The target was a DUF4168 domain-containing protein from Hymenobacter.

Target sequence: MTLKPLLLVAGLLAATAPSFAQTTPAAVAAATQTREMAERLKLNEAQYIRLLRVNRTRLDRQQEIELANKTNPARRSTLLAELQGQYEQECSRILSPSQLSQLQQDGSLPTGVANGNG

Starting nanobody (VHH) binder, numbered sequentially: QVQLQESGGGLEQPGGSLRLSCATSGVTSNIIFMGWYRQAPGKQRELVATFSSGGSTDYADFVEGRFTISRDNAKNTVYLQMNGLRPEDTAVYYCHAFYLDLRSGDLLEYWGQGTQVTVSS

Backbone model:
């Protein structure tokens, strides 16, 4: 029994691993990013739970856009920019003004609030 | 796997003090919030106090500065120091943890069995 092929990348690689239940890459990445944000921004419980959900949705959507638009970089870039704007709006609804200001100062996080009009 | 065990409950008089303890076993580095809830007869379980892995604390309004949550990482134990006890504080007190499973991305909850606190009227 073989694991369903992961997305074939440029390498066109060998047979996939055995089939078993797996978590999605977006779920794992969202958990990691949310933990890093929580430690830096001192998130409370409600903020953490909401941001985890937001990050899961964003990273799932990002993966879909990247896969569906591999050969169309202009369309891919447009869709990712729209996704970033939606993410920034959701962060602004969850974070306090001081947390949002700290996120903007860092500039290196994957949120357009840090790169936007702030 | 996380397991939580409370102790320190008992009977006190108004104005008295108790210190609740919650011993944890398992991998504590993945606990992102830990704290105390309480449930009085006929009432819903309610937050008393929590702390985050980053050191932030949060208290319910009814605590009014009377309770202090703390931890001793060397003993893997969380404490609730309860001062100025009132009859309204009579409840079963539960230790609670949110655990982030980085393998699945899931947020899991763990509860202790509870310890009774009774403050005479």
């Amino acid at each position: 029994m073989t694991l369903k092929p992961l997305l074939l990348v440029a390498g066109l690689l060998a047979a996939t691993a055995p089939s078993f239940a797996q978590t999605t890459p977006a779920a794992v990445a969202a958990a990691t990013q949310t933990r890093e944000m929580a430690e830096r921004l001192k998130l409370n419980e409600a903020q953490y739970i909401r941001l985890l959900r937001v990050n899961r949705t964003r990273l799932d959507r990002q993966q879909e856009i990247e896969l569906a638009n591999k050969t169309n970089p202009a369309r891919r870039s447009t869709l990712l920019a729209e996704l970033q704007g939606q993410y920034e709006q959701e962060c602004s609804r969850i974070l306090s003004p001081s947390q949002l200001s700290q996120l903007q100062q860092d500039g290196s996080l994957p949120t357009g609030v840090a790169n936007g009009n702030g | 796997q996380v397991q939580l065990q409370e102790s320190g409950g008992g009977l006190e008089q108004p104005g008295g003090s108790l210190r609740l303890s919650c011993a944890t076993s398992g991998v504590t580095s993945n606990i992102i919030f830990m704290g105390w809830y309480r449930q009085a007869p006929g009432k819903q379980r309610e937050l008393v106090a929590t702390f985050s892995s980053g050191g932030s604390t949060d208290y319910a309004d009814f605590v009014e500065g009377r309770f202090t949550i703390s931890r001793d990482n060397a003993k893997n134990t969380v404490y609730l120091q309860m001062n100025g006890l009132r009859p309204e504080d009579t409840a079963v007190y539960y230790c609670h943890a949110f655990y982030l499973d980085l393998r699945s991305g899931d947020l899991l909850e763990y509860w202790g069995q509870g310890t009774q606190v009774t403050v005479s009227s």

All structures and binding outcomes were computed predictions, not measurements.

The first variant, p.Ser29Glu+p.Gly54Met+p.Gly105Asp, altered all three binder CDRs. Ser29 had no steady partner, Gly54 grazed target Lys42, and the Gly105 backbone hydrogen-bonded to target Arg56. Against the starting design, which served as the template, predicted binding was weaker. No reliable pose emerged, so the loss could not be traced to any contact or single replacement.

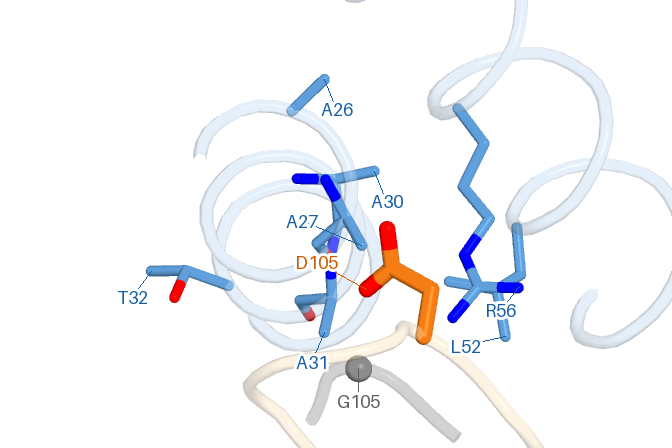
Binder p.Gly105Asp, with the old residue in gray, the new one in orange and target residues, including Ala31, Leu52 and Arg56, in blue. Each close-up shows one of several predicted models, with close polar atoms joined by dashes; some don't hold up in repeat predictions, and the text doesn't count them.

The replacement p.Ile32Leu changed a CDR1 residue that rested against target Tyr48. In the predictions it was a setback. The binder could not be placed with confidence, but because the two side chains are isomers, shape probably mattered here, perhaps the branch next to the backbone in isoleucine.

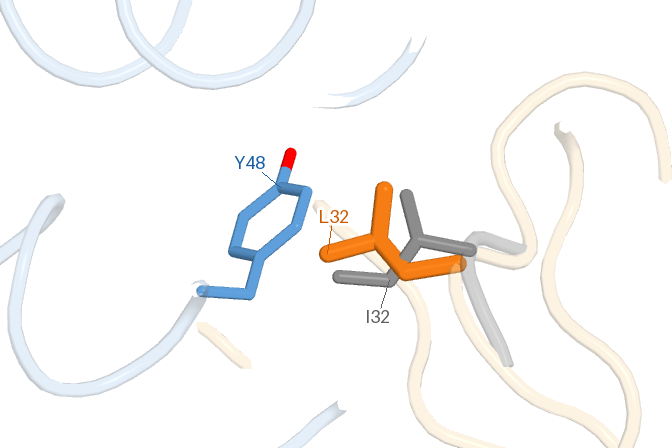
Binder p.Ile32Leu beside target Tyr48.

In CDR3, p.Phe98Leu exchanged a ring lying against target Glu45 and Ile49 for a smaller aliphatic group. The modelled interface was better than that of the template. Leu98 kept both partners, while the pose shifted and binder Gly105 lost its hydrogen bond to target Arg56. Reduced bulk may have let the binder settle more comfortably on the target helix. This variant became the template.

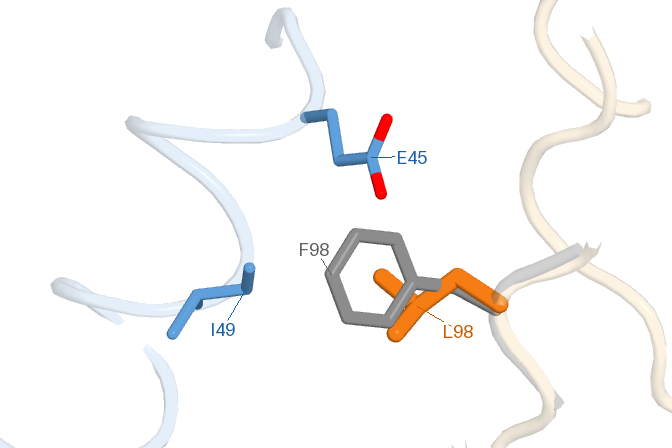
Binder p.Phe98Leu with target Glu45 and Ile49.

The variant p.Ile32Gln+p.Leu100Ile+p.Glu109Asp replaced Ile32, which touched target Tyr48; Leu100 in CDR3, which touched target Ala31 and Tyr48; and Glu109, which had no steady contact. Its predicted grip loosened greatly, and no dependable pose was found. A polar amide and altered branching may have disturbed packing around target Tyr48, although the effects were not separated.

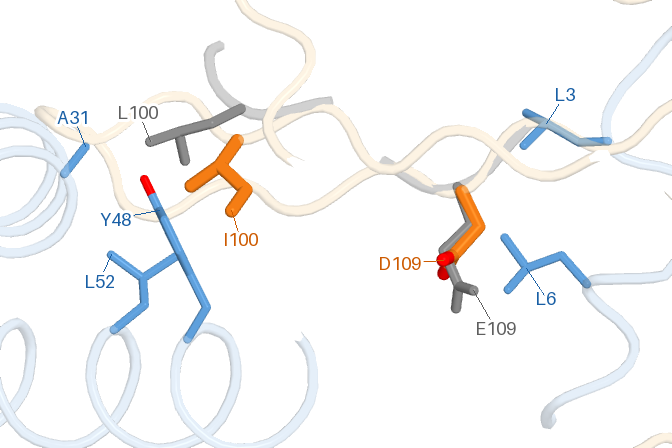
Binder p.Leu100Ile and p.Glu109Asp, with target residues including Ala31, Tyr48 and Leu52.

With p.Phe33Asn, a small amide replaced the CDR1 ring that lay across target Asn44, Glu45 and Tyr48, where a loop met a helix. Applied to the template, it strongly disfavored predicted binding. The new contacts could not be defined; asparagine presumably lacked the broad nonpolar face needed to cover this junction.

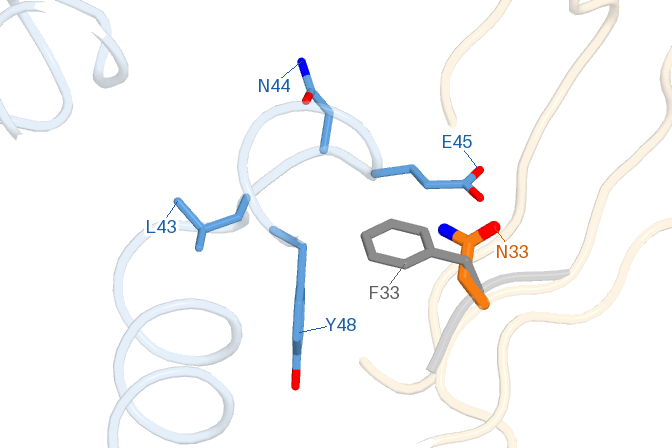
Binder p.Phe33Asn with target Leu43, Asn44, Glu45 and Tyr48.

The variant p.Phe33Trp+p.Leu100Phe+p.Leu102Asp enlarged that ring and replaced two CDR3 leucines. Both touched target Ala31, with Leu100 also reaching target Tyr48 and Leu102 target Arg35. The interface was predicted to become much weaker, and the binder's placement was uncertain. Crowding by larger rings or a charge in a nonpolar contact could each have contributed.

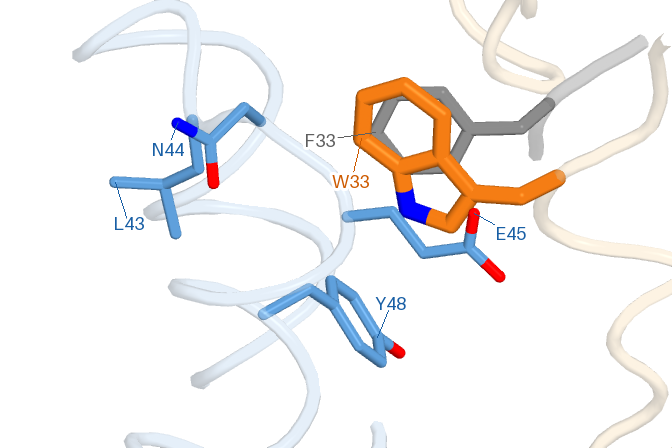
Binder p.Phe33Trp near target Leu43, Asn44, Glu45 and Tyr48.

The replacement p.Phe33Leu removed the aromatic ring facing target Asn44, Glu45 and Tyr48 but kept the position hydrophobic. The computed result was a large setback, with no trustworthy pose. Hydrophobicity alone therefore seemed insufficient, and the size or flatness of the phenyl ring probably counted as well.

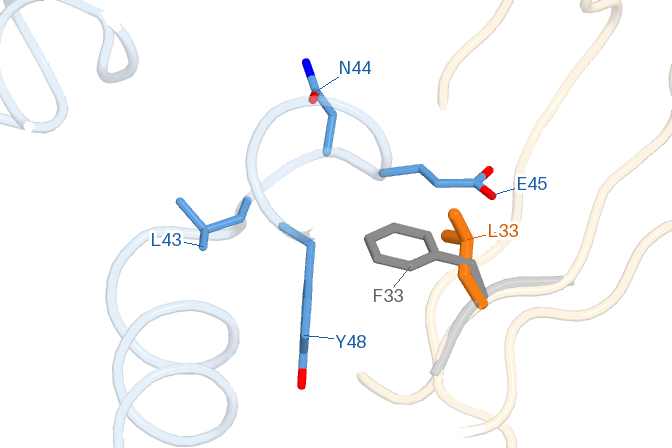
Binder p.Phe33Leu with target Leu43, Asn44, Glu45 and Tyr48.

In p.Phe33Tyr+p.Leu98Tyr+p.Leu100Asp, polar groups entered three packing positions: Phe33 and Leu98, which both touched target Glu45, and Leu100, beside target Ala31 and Tyr48. The modelled interface was far worse than the template's, and its geometry was unresolved. Renewed bulk at binder position 98 and the cost of burying hydroxyls or a carboxylate were plausible causes.

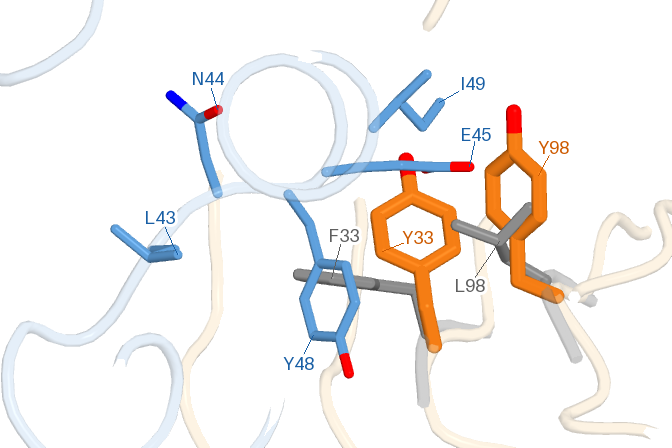
Binder p.Phe33Tyr and p.Leu98Tyr, with target residues including Glu45, Tyr48 and Ile49.

The variant p.Phe33Pro put proline in place of the ring covering target Asn44, Glu45 and Tyr48. Its computed hold on the target loosened sharply. No convincing pose was obtained, but proline would have offered little of the lost surface and, lacking a backbone amide hydrogen, might also have distorted CDR1.

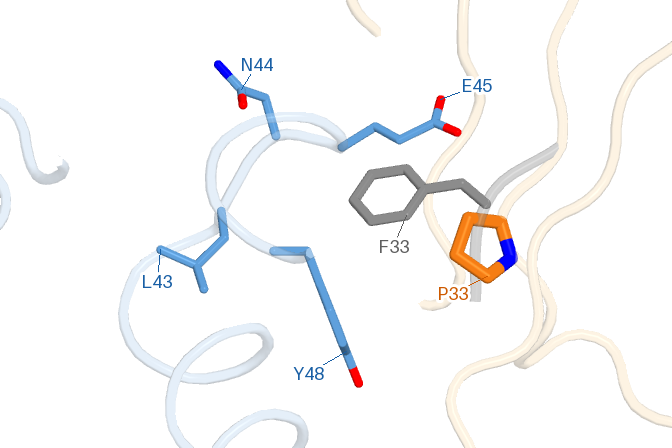
Binder p.Phe33Pro near target Leu43, Asn44, Glu45 and Tyr48.

The combination p.Phe33Asn+p.Leu98Thr+p.Leu102Ile changed the same ring together with Leu98, against target Glu45 and Ile49, and Leu102, against target Ala31 and Arg35. It heavily disfavored predicted binding and left the contacts undetermined. Because p.Phe33Asn alone had caused a large loss, little could be inferred about the other replacements.

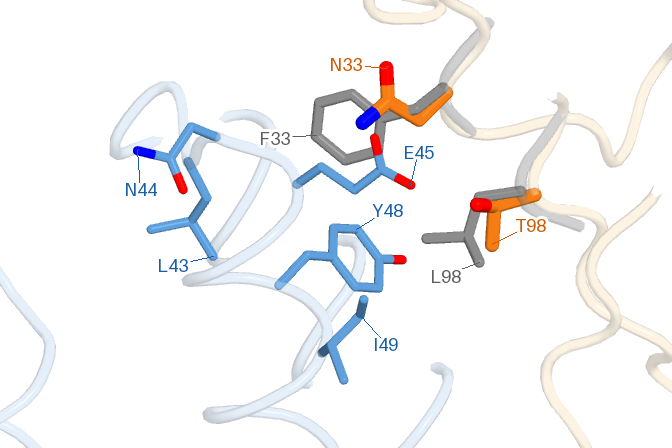
Binder p.Phe33Asn and p.Leu98Thr, with target residues including Asn44, Glu45, Tyr48 and Ile49.

The replacement p.Leu100Met lengthened the side chain that contacted target Ala31 and Tyr48. The interface was predicted to become neither stronger nor weaker. Met100 retained those partners and also reached target Leu52, so a flexible nonpolar chain appeared to fit, although the added contact brought no evident gain. The template kept Leu100.

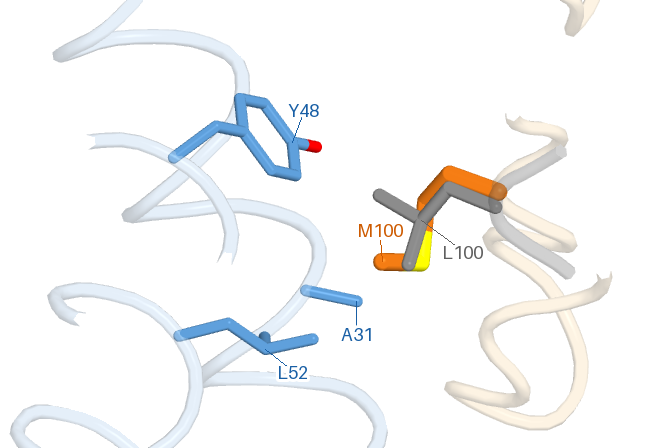
Binder p.Leu100Met with target Ala31, Tyr48 and Leu52.

In CDR2, p.Ser53Glu introduced a negative charge where serine had made no lasting contact. The prediction was an improvement. Glu53 lay along target Arg35 and formed a salt bridge with it. The pose shifted, binder Asn30 and the Ser29 backbone gained hydrogen bonds to the same arginine, and binder Leu100 left target Tyr48. Glutamate probably supplied both the reach and the charge to anchor this polar cluster. The variant became the template.

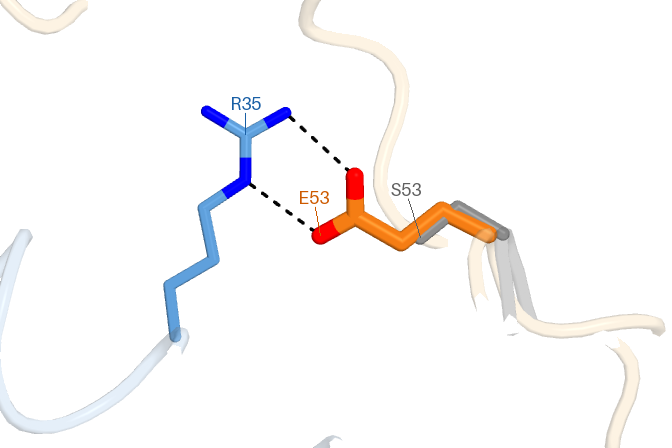
Binder p.Ser53Glu beside target Arg35.

The variant p.Asn30Phe+p.Phe33Leu+p.Gly105Arg replaced Asn30, now bonded to target Arg35; Phe33, still on target Asn44, Glu45 and Tyr48; and Gly105, which brushed target Ala27, Ala31, Leu52 and Arg56. Relative to the template, predicted binding was much weaker, with no reliable pose. The earlier result for p.Phe33Leu could account for this, though a lost hydrogen bond or repulsion from target Arg56 may have added to it.

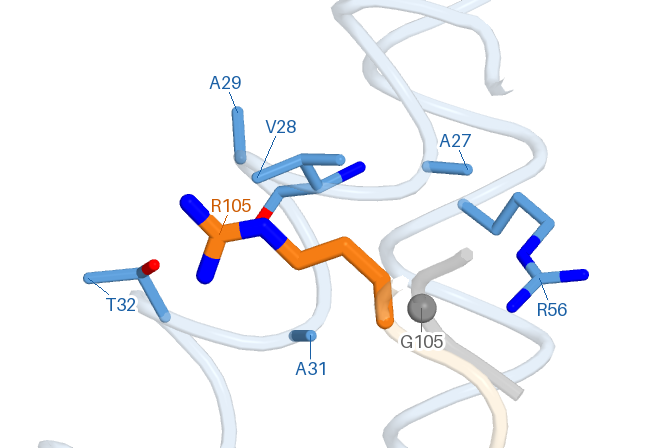
Binder p.Gly105Arg, with target residues including Ala27, Ala31 and Arg56.

The replacements in p.Phe33Tyr+p.His96Tyr+p.Leu98Ile surrounded target Glu45, which Phe33 and Leu98 pressed against and His96 only skimmed. Together they were a major predicted setback. The complex could not be modelled confidently; added bulk and altered branching may have crowded that glutamate, but no single cause was isolated.

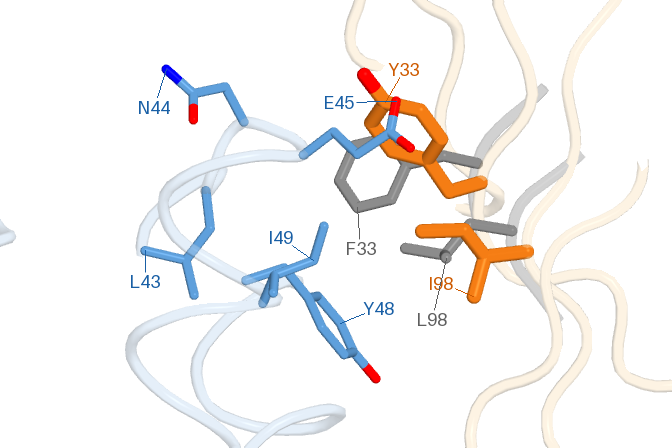
Binder p.Phe33Tyr and p.Leu98Ile, with target residues including Glu45, Tyr48 and Ile49.

In p.Asp58His, an imidazole replaced a CDR2 carboxylate in marginal contact with target Asn44. The modelled interface was about equal to that of the template. His58 rested against the asparagine, suggesting a tolerant position where closer packing added little. Asp58 was retained.

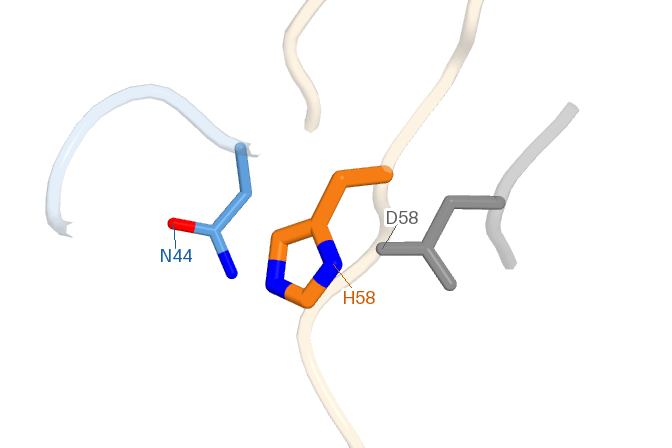
Binder p.Asp58His beside target Asn44.

The variant p.Ile32Val+p.Leu100Met+p.Leu102Pro changed Ile32, on target Tyr48; Leu100, now on target Ala31 and Arg35; and Leu102, which only grazed target Val28, Ala31 and Arg35. Its predicted grip tightened. Val32 contacted target Arg35 and Tyr48, Met100 spanned target Ala31, Tyr48 and Leu52, and Pro102 lightly touched target Val28. Valine preserved branching next to the backbone, methionine extended the nonpolar packing, and proline may have stiffened CDR3. None could be credited alone, and p.Leu100Met had been neutral on an earlier template. All three were carried forward.

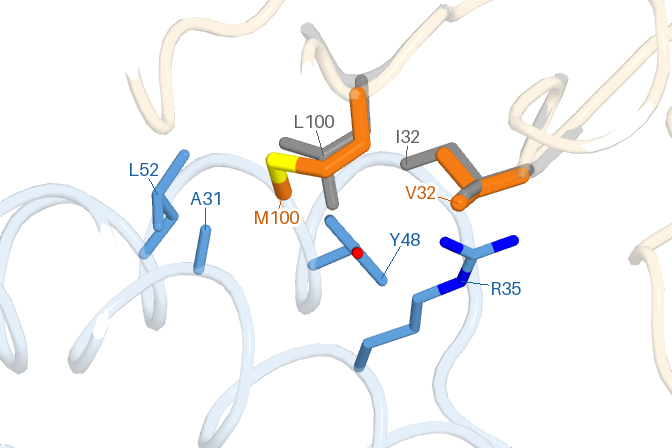
Binder p.Ile32Val and p.Leu100Met with target Ala31, Arg35, Tyr48 and Leu52.

The single replacement p.Phe33Trp enlarged the ring on target Asn44, Glu45 and Tyr48. The interface was predicted to become far weaker. Trp33 nevertheless kept those partners and added target Leu43, and binder Thr50 gained a hydrogen bond to target Glu45. The contacts did not explain the loss, although the indole may have fitted with strain.

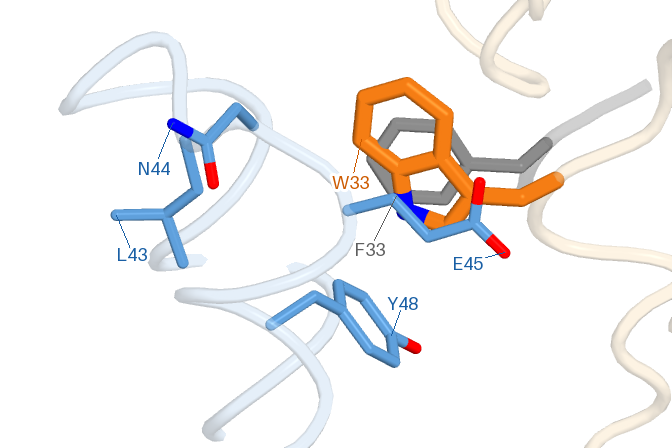
Binder p.Phe33Trp with target Leu43, Asn44, Glu45 and Tyr48.

The best design overall was p.Ile32Val+p.Ser53Glu+p.Phe98Leu+p.Leu100Met+p.Leu102Pro. It was predicted to bind far better than the starting nanobody, with moderate confidence in the modelled interface.

Final sequence: QVQLQESGGGLEQPGGSLRLSCATSGVTSNIVFMGWYRQAPGKQRELVATFSEGGSTDYADFVEGRFTISRDNAKNTVYLQMNGLRPEDTAVYYCHALYMDPRSGDLLEYWGQGTQVTVSS

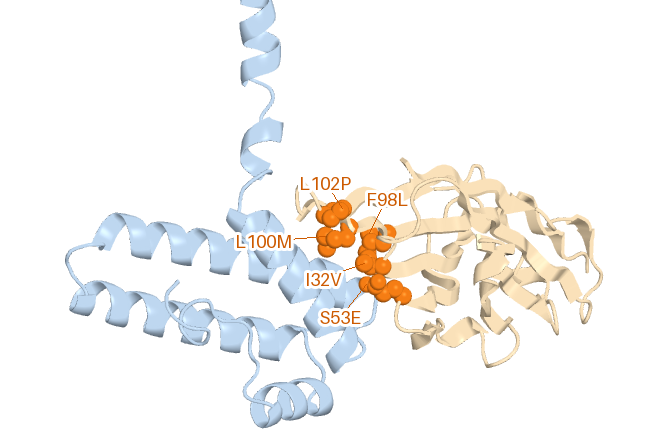
The whole final complex, with the target in pale blue, the binder in pale orange and side chains that differ from the start as orange spheres.

The predictions favored closely fitted nonpolar packing on this largely helical site. On the binder, that meant phenylalanine at 33 over target Asn44, Glu45 and Tyr48; a β-branched valine or isoleucine at 32 beside target Tyr48; leucine rather than phenylalanine at 98 against target Glu45 and Ile49; and methionine or leucine at 100 on target Ala31. Binder Leu107, never varied, covered target Ile49 and Leu52.

Around this core they favored polar partners for the target's charges, most clearly binder Glu53 for target Arg35, supported by binder Asn30 and the Ser29 backbone. In the final model, binder Asp106 also paired with target Arg56, and binder Tyr37 and His96 hydrogen-bonded to target Glu45, although none of these three was varied alone. Binder Glu109 remained near that glutamate, a possible source of repulsion.

Above all, the predictions argued against replacing binder Phe33, since every variant that did so fared much worse, whether the new side chain was smaller or larger. Leucine at 32 was also disfavored, while aspartate at 100 or 102 and a charge at 105 were suspect only from combined replacements. Additional contacts did not by themselves ensure better predicted binding.